# Swapping residues in a nanobody against a DUF1934 protein

The target is a DUF1934 domain-containing protein from Paenibacillus.

Target sequence: MNVNFGDIVAGERVGKYKLGSSLEELLEVIESPYVISESSNTINIDIDIDNIHFFVSKKTGELSTITVFGDYKGKYLSKICIGSTLMDLEDLDIEDLEYDSMENEYNMQGLTFCFSLKNEQGDRFLEHMVIWKSIE

Starting nanobody, numbered sequentially along the chain: EVQLAESGGGLVEPGGSLRLSCAASGRAFNVIRMGWGRQAPGKQRELVATILFWSVKSYVDSVKGRFTISRDNAKNTVYLQMNSLKPEDTAVYYCNARYLDEDGELSHSWGQGTQVTVSS

Predicted structure:
């Protein structure tokens, strides 16, 4: 019950994985198989089996972004997780939540909710969350 | 900024097929999601297919079962296979990318578009 999925804390962490950690600190806490790769601006750590990916900024050397998807079961505010409906999110009445209709996403400080495309029944389901920290 | 270049559009008869390609280039290859939008004459642009980390795919119902999105990470390219095309699929198709910029912030890019015309 307590294994594999930590809570989503906007702008701060996903479970034991803290934004602002160094690459070394991040790698020390990972207990699952992972793949490291490099993009122009980040060092990427992918734990596909846990449905979580990490982006370490080359500019600062710090973990700046965490994404969760697929079968990730951790929750934001003990309520919102992958597979939640748009209505579930709207019912929380988050004060500073902004909708980007072109990208079909909802943004707040430190957390972005990315939904599936609207089906004919009008349903949208949360596919992906991005937990981030401004590095300025 | 990620730059996107679409190709593969054209004129096709109803029931025909086309395969669109979108090559991503630029300084940020930490792409989180890619997708295809379309804009029919007189309508707003709409996303019709998305792919998250080359594993999770999503489609609007009007194209489900007929369109397939895929991604080739080695080539930084996303594809849209369009089968059983209908006149209502006529539109300019735009590639879309969601990515993290050099400051670790979410950003988005759209391509310039490729015309798909389904007509007898």
């Amino acid at each position: 019950m307590n294994v594999n999925f930590g809570d989503i804390v906007a702008g701060e962490r996903v479970g034991k994985y803290k934004l602002g950690s160094s690459l070394e600190e991040l790698l020390e806490v990972i207990e699952s198989p992972y793949v490291i790769s490099e993009s122009s601006n980040t060092i990427n750590i992918d734990i596909d089996i846990d449905n979580i990916h990490f982006f370490v900024s080359k500019k600062t050397g710090e973990l700046s972004t965490i994404t969760v998807f697929g079968d990730y079961k951790g929750k934001y505010l003990s309520k919102i997780c992958i597979g939640s409906t748009l209505m579930d999110l709207e019912d929380l009445d988050i004060e500073d939540l902004e909708y980007d209709s072109m990208e079909n996403e909802y943004n707040m400080q430190g957390l972005t909710f990315c939904f599936s495309l609207k089906n004919e029944q009008g349903d949208r389901f949360l596919e992906h969350m991005v937990i981030w920290k401004s590095i300025e | 900024e990620v730059q996107l270049a679409e190709s593969g559009g054209g004129l096709v008869e109803p029931g025909g097929s086309l395969r669109l390609s979108c090559a991503a280039s630029g300084r940020a290859f930490n792409v989180i999601r890619m997708g295809w939008g379309r804009q029919a004459p007189g309508k707003q642009r709409e996303l019709v297919a998305t792919i998250l980390f080359w594993s999770v795919k999503s489609y609007v119902d009007s194209v489900k079962g007929r369109f397939t999105i895929s991604r080739d990470n080695a080539k930084n390219t996303v594809y849209l296979q369009m089968n059983s095309l209908k006149p209502e699929d006529t539109a300019v198709y735009y590639c879309n990318a969601r990515y993290l910029d050099e400051d670790g912030e979410l950003s988005h890019s759209w391509g310039q578009g490729t015309q798909v015309t389904v007509s007898s």

All structures and effects of swaps are inferred from computer predictions of the interface, not measured.

## Step 1: Arg27Glu, Ile32Pro, Phe53Gln

Problem: The binder's Arg27 backbone hydrogen-bonds to target Ser40, while Ile32 contacts target His128 and Phe53 contacts target His53 and Phe69. What do these swaps do?

Solution: Computed binding goes down. No reliable pose emerges, so contacts cannot explain why. The start remains the running best.

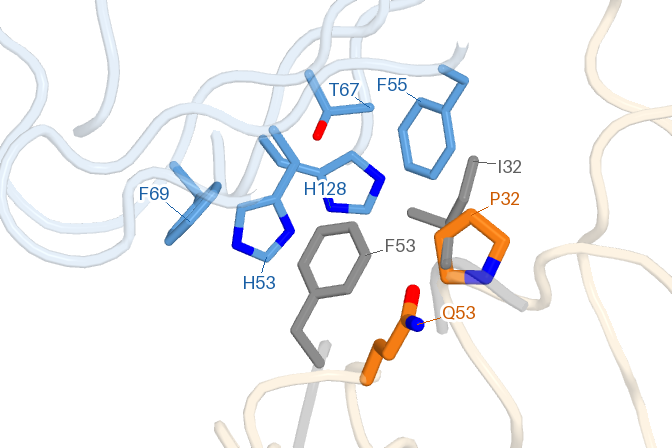
Phe53Gln and Ile32Pro, old side chains gray and new orange, with target His53, Phe69 and His128 in blue. Dashes in these pictures mark polar contacts in a single prediction; a bond that most other predictions lack is treated as absent in the text.

## Step 2: Arg33Tyr, Leu52Met, Asp103Glu, Leu106Met

Problem: Binder Arg33 and Asp103 form salt bridges with target Glu103 and Lys59, respectively. Leu52 touches target His128, and Leu106 target Thr112 and Val130. How do the replacements fare?

Solution: They are expected to reduce affinity. The pose is uncertain, though losing arginine's charge may contribute.

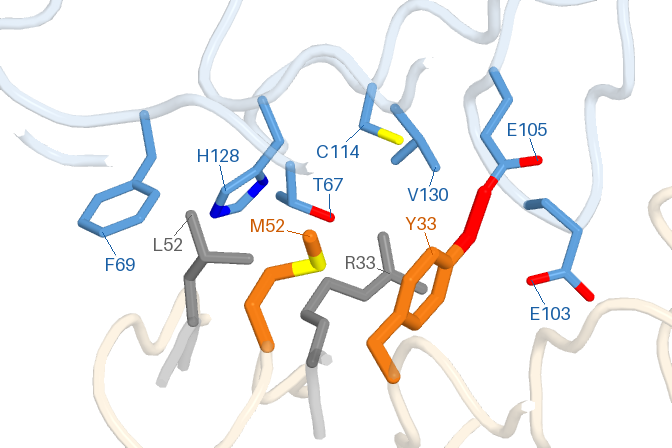
Leu52Met and Arg33Tyr with target Glu103, Glu105 and His128.

## Step 3: Gly104Met

Problem: The binder's Gly104, in CDR3, hydrogen-bonds through its backbone to target Thr65. What happens when it gains a side chain?

Solution: Computed binding goes up, giving a new running best. Met104 lies against target Thr42, Ser57 and Ser64, probably filling space that glycine leaves empty. Binder Arg33 also gains a salt bridge to target Glu105.

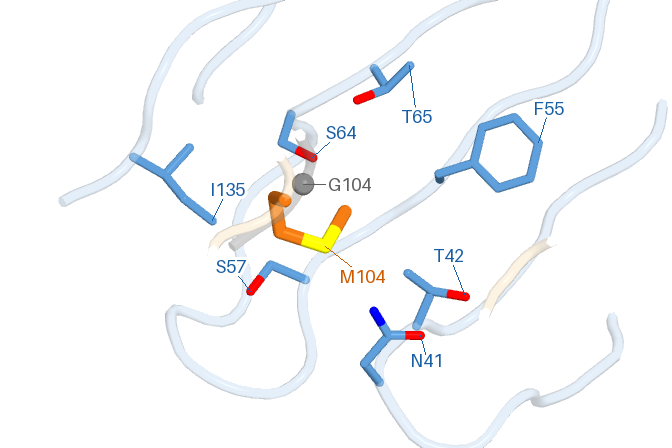
Gly104Met with target Thr42, Ser57 and Ser64.

## Step 4: Phe53Asn, Val56Arg, Ser58Met

Problem: In the binder's CDR2, Phe53 contacts target His53 and Phe69, Val56 grazes target Glu127, and Ser58 hydrogen-bonds to target Glu127 and the Leu117 backbone. Which way does the prediction move?

Solution: Computed binding falls sharply. Asn53 hydrogen-bonds to target His53 and Thr67, and Arg56 reaches target Phe69, but Met58 loses serine's hydrogen bonds, possibly outweighing those gains.

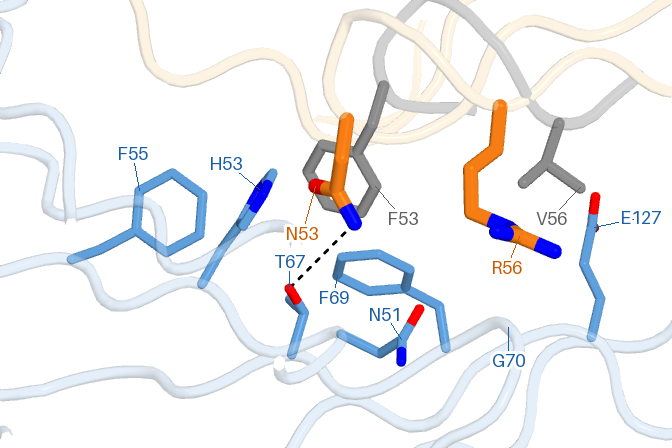
Phe53Asn and Val56Arg with target His53, Thr67 and Phe69.

## Step 5: Phe53Gln, Ser58Gly, Leu100Lys, Glu102Gln

Problem: Binder Phe53 and Ser58 change alongside Leu100, which rests against target Phe55 and Thr65, and Glu102, which brushes target Asn41. What follows?

Solution: A large loss of affinity is expected. Without a dependable pose the cause is unclear, although lysine may poorly replace a hydrophobic contact.

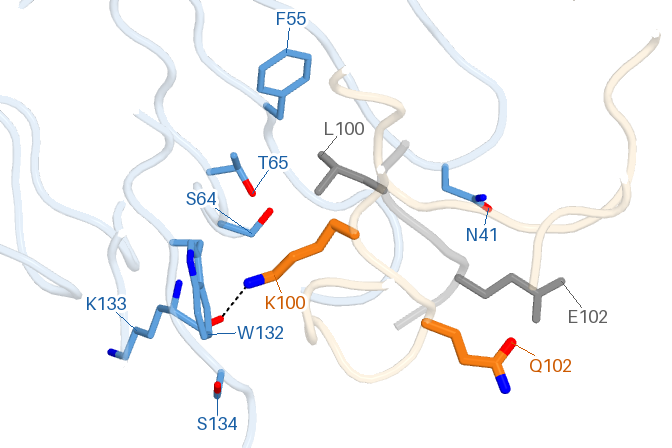
Leu100Lys and Glu102Gln with target Asn41, Phe55 and Thr65.

## Step 6: Ser58Lys

Problem: Binder Ser58 hydrogen-bonds to the target's Leu117 backbone and acidic Glu127. What does a positive charge do here?

Solution: Computed binding goes far down. The nanobody cannot be placed confidently; lysine may be too long to reproduce serine's bond to the backbone.

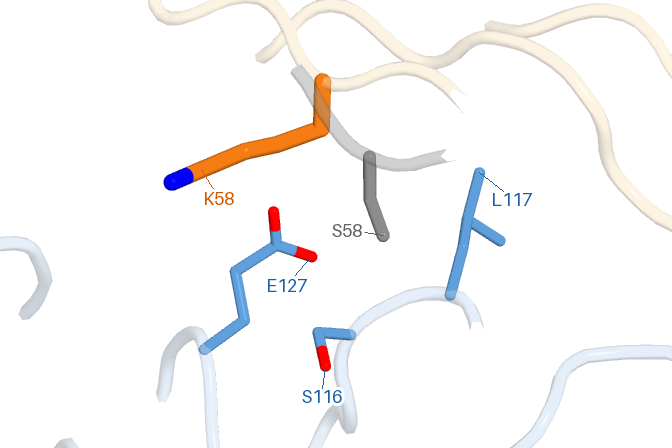
Ser58Lys with target Ser116, Leu117 and Glu127.

## Step 7: Leu100Tyr

Problem: Binder Leu100 sits against target Phe55 and Thr65. How does an aromatic ring compare?

Solution: Tyrosine is expected to reduce affinity greatly. No trustworthy pose results, but its rigid ring and hydroxyl may not fit leucine's space.

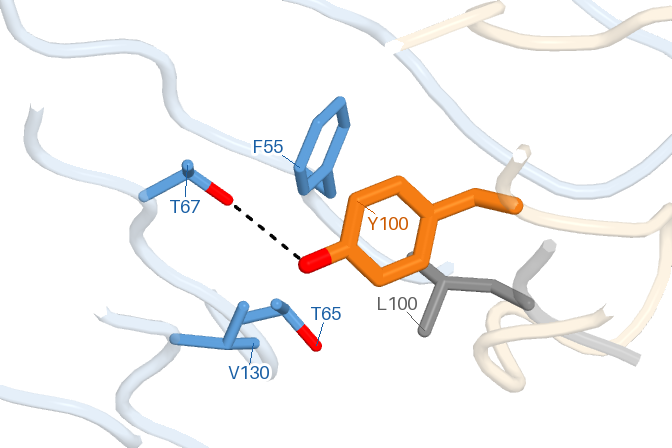
Leu100Tyr with target Phe55 and Thr65.

## Step 8: Ser58Arg

Problem: What if arginine replaces binder Ser58, with its hydrogen bonds to target Leu117 and Glu127?

Solution: Computed binding drops steeply. Arg58 forms a salt bridge with target Glu127 but loses the Leu117 bond, suggesting that close fit to the backbone matters more than charge pairing.

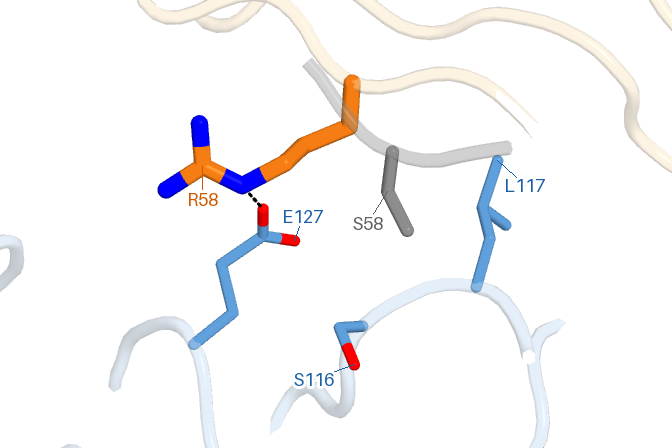
Ser58Arg with target Ser116, Leu117 and Glu127.

## Step 9: Ser58His, Arg98Asn, Glu102Gln, His108Tyr

Problem: Binder Arg98 pairs with target Glu105 and, like His108, touches target Glu103. What comes of swapping both along with Ser58 and Glu102?

Solution: Computed binding declines. Asn98 and Tyr108 hydrogen-bond to target Glu105, but its salt bridges to binder Arg98 and Arg33 disappear, and His58 misses target Leu117. Any of these losses could matter.

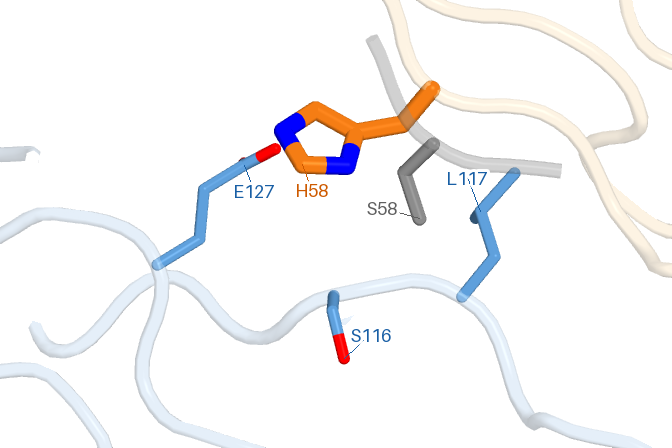
Ser58His with target Ser116, Leu117 and Glu127.

## Step 10: Ile32Val, Leu52Phe

Problem: Binder Leu52 leans on target His128, which Ile32 only skims. What does enlarging one and trimming the other do?

Solution: The pair is expected to reduce affinity substantially. The pose is too uncertain to show why.

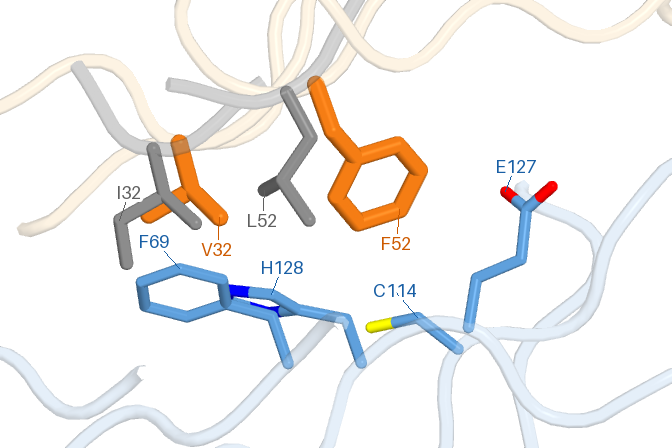
Leu52Phe and Ile32Val with target Phe69 and His128.

## Step 11: Asn30Asp, Arg98Met, His108Arg

Problem: Binder Asn30, in CDR1, contacts target Thr42, Asn44 and Phe55. Arg98 pairs with target Glu105, and His108 touches target Glu103. What does rearranging the charges do?

Solution: Computed binding goes up strongly, and all three swaps join the running best. Asp30 hydrogen-bonds along target Ser39 to Thr42. Met98 rests against target Glu105, while Arg108 takes over the salt bridge and hydrogen-bonds to target Asn107. Either patch could account for the gain.

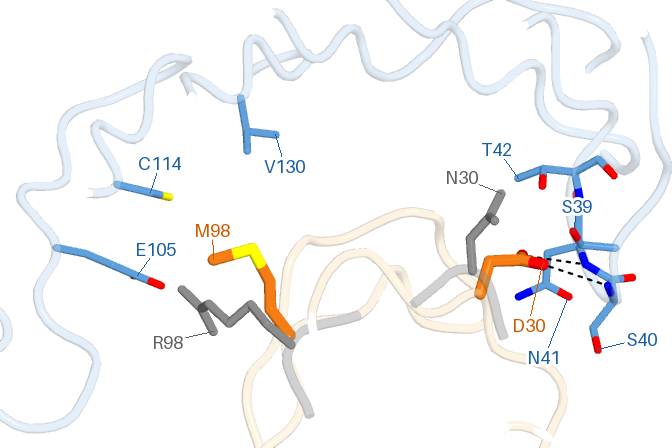
Asn30Asp and Arg98Met with target Ser39, Asn41, Thr42 and Glu105.

## Step 12: Leu52Met, Leu100Val, Leu106Met, Arg108Tyr

Problem: These binder leucines touch target His128, Phe55, Thr65 and Val130, while Arg108 bonds to target Glu105 and Asn107. How does the interface respond?

Solution: Computed binding plunges. The pose shifts, Val100 contacts target Trp132 instead of Phe55 and Thr65, and Tyr108 trades the salt bridge for a hydrogen bond. Both changes plausibly hurt.

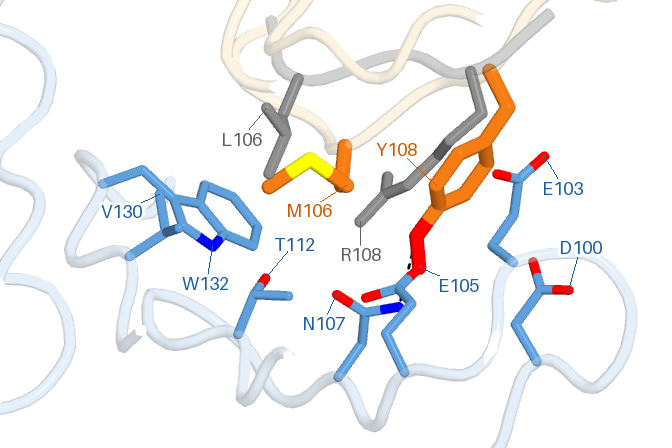
Arg108Tyr and Leu106Met with target Glu105, Val130 and Trp132.

## Step 13: Ala28Phe, Ser58Gly, Leu106Phe

Problem: The binder's Ala28 backbone bonds to target Asn41, Ser58 bonds to target Leu117, and Leu106 touches target Val130. What is the combined effect?

Solution: Much lower affinity is expected. Phe28 keeps its backbone bond and Phe106 adds target Thr112, but Gly58 loses the Leu117 bond, a likely contributor.

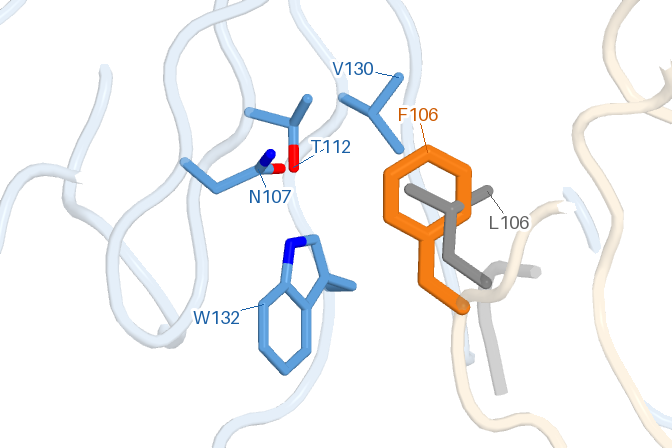
Leu106Phe with target Thr112, Val130 and Trp132.

## Step 14: Phe53Leu, Ser58Asp

Problem: Binder Phe53 now lacks a consistent contact, while Ser58 still bonds to the target's Leu117 backbone. How do leucine and aspartate fare?

Solution: The pair is expected to enhance affinity and is carried forward. Leu53 touches target His53, Asp58 keeps the Leu117 bond, and binder Asp61 gains a backbone hydrogen bond with target Lys118. A closer fit to this loop may offset the like charge of nearby target Glu127.

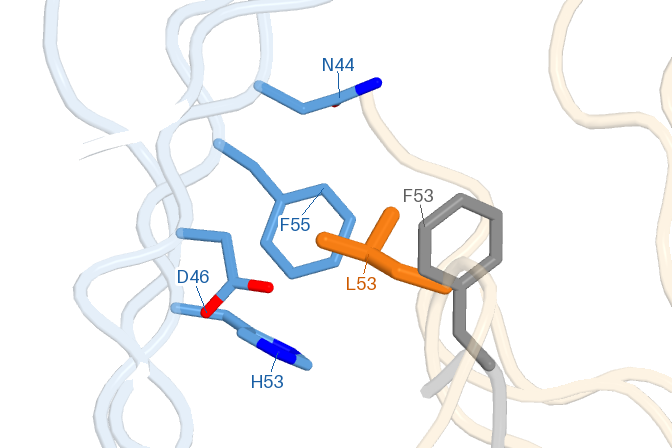
Phe53Leu with target His53 and Phe55.

## Step 15: Leu52Ile, Leu53Tyr, Asp58Asn, Asp103Glu

Problem: Binder Leu52 contacts target Phe69 and His128, Leu53 target His53, and Asp58 target Leu117; Asp103 has no stable partner here. What do these swaps bring?

Solution: Computed binding goes down. Asn58 retains the Leu117 bond, but Ile52 loses target Phe69 and binder Asp61 loses its bond to target Lys118, which may explain the decline.

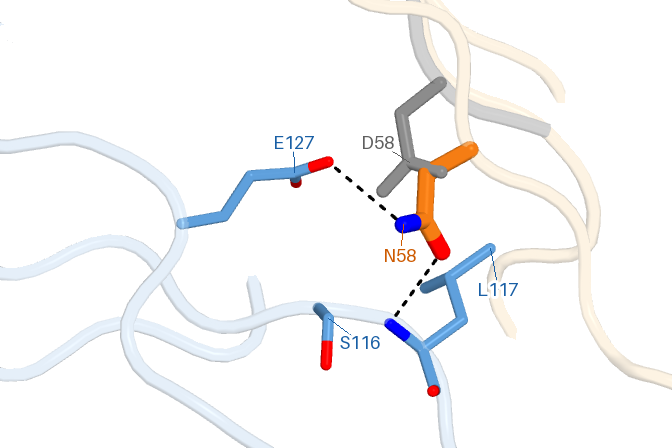
Asp58Asn with target Ser116, Leu117 and Glu127.

## Step 16: Ala28Gly, Leu52Phe, Trp54Lys, Ser107Leu

Problem: Binder Ala28 bonds to target Asn41, and Leu52 touches target Phe69 and His128. Trp54 grazes target Asp46, and Ser107 has no regular partner. Where does computed binding go?

Solution: It goes up, making this the running best. Phe52 lies against target Thr67 and His128, Gly28 keeps the backbone bond, and Lys54 and Leu107 make no lasting contact. The ring may help, but it also features in step 10's loss, so credit remains uncertain.

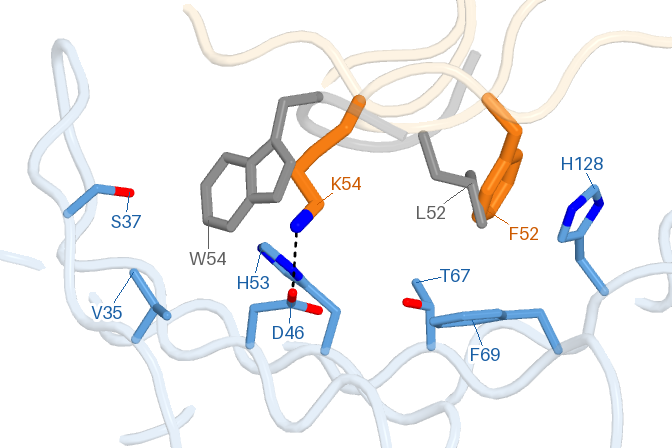
Leu52Phe and Trp54Lys with target Asp46, Thr67 and His128.

## Step 17: Leu100Phe

Problem: Binder Leu100 still contacts target Phe55 and Thr65. What about a ring without tyrosine's hydroxyl?

Solution: Phenylalanine is expected to reduce affinity. It keeps those partners, but binder Met104 loses target Asn41 and Leu106 loses target Trp132, suggesting that the bulk disturbs CDR3.

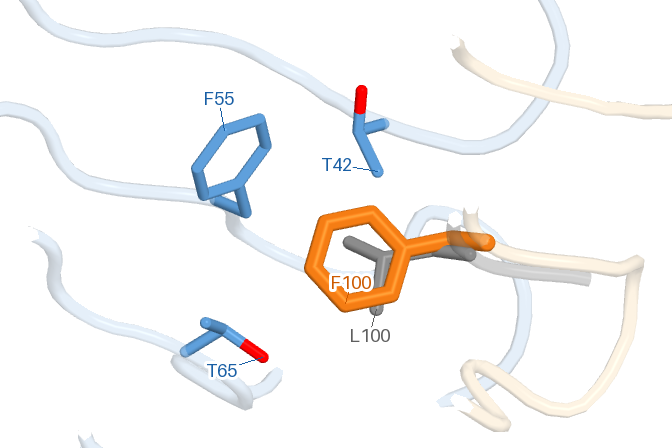
Leu100Phe with target Thr42, Phe55 and Thr65.

## Step 18: Asp30Glu, Asn96Phe, Asp103Gln

Problem: Binder Asp30 hydrogen-bonds along target Ser40 to Thr42, Asn96 bonds to target Glu103, and Asp103 pairs with target Lys59. What does replacing them do?

Solution: Computed binding decreases. Glu30 bonds to target Ser39 and Asn44, Phe96 touches target Glu103 without a hydrogen bond, and Gln103 gives up the salt bridge. Binder Arg33 also loses its bridge to target Glu103, so weaker polar pairing is a plausible cause.

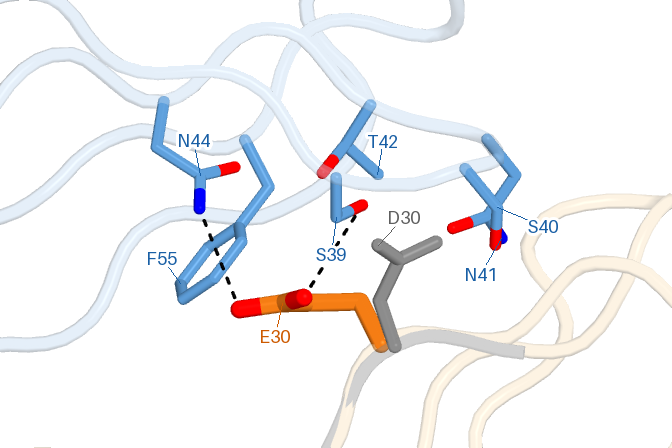
Asp30Glu with target Ser39, Asn41 and Asn44.

## What this target wants from a binder

The best design comes from step 16, with computed binding far above the start. It carries Ala28Gly, Asn30Asp, Leu52Phe, Phe53Leu, Trp54Lys, Ser58Asp, Arg98Met, Gly104Met, Ser107Leu and His108Arg.

Final sequence: EVQLAESGGGLVEPGGSLRLSCAASGRGFDVIRMGWGRQAPGKQRELVATIFLKSVKDYVDSVKGRFTISRDNAKNTVYLQMNSLKPEDTAVYYCNAMYLDEDMELLRSWGQGTQVTVSS

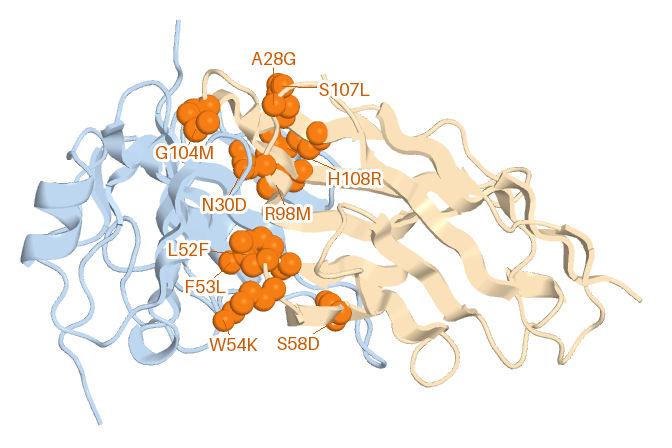
The final complex, target pale blue and binder pale orange, with side chains that differ from the start as orange spheres.

The predictions favor well-fitted hydrophobic side chains in the binder's CDR3: methionine at 104 against target Thr42, Ser57 and Ser64, and leucine at 100 against target Phe55 and Thr65. Position 58 favors a short polar residue, serine or aspartate, that bonds to the target's Leu117 backbone.

Less directly, grouped swaps favor binder Arg33, Asn96 and Arg108 at the target's acidic Glu103 and Glu105 patch, Asp30 beside target Ser40 to Thr42, and hydrophobic residues at 52 and 53 against target His128 and His53.

The predictions disfavor aromatic rings at binder position 100, long positive side chains at 58, and combinations that strip salt bridges from the acidic patch without replacing them.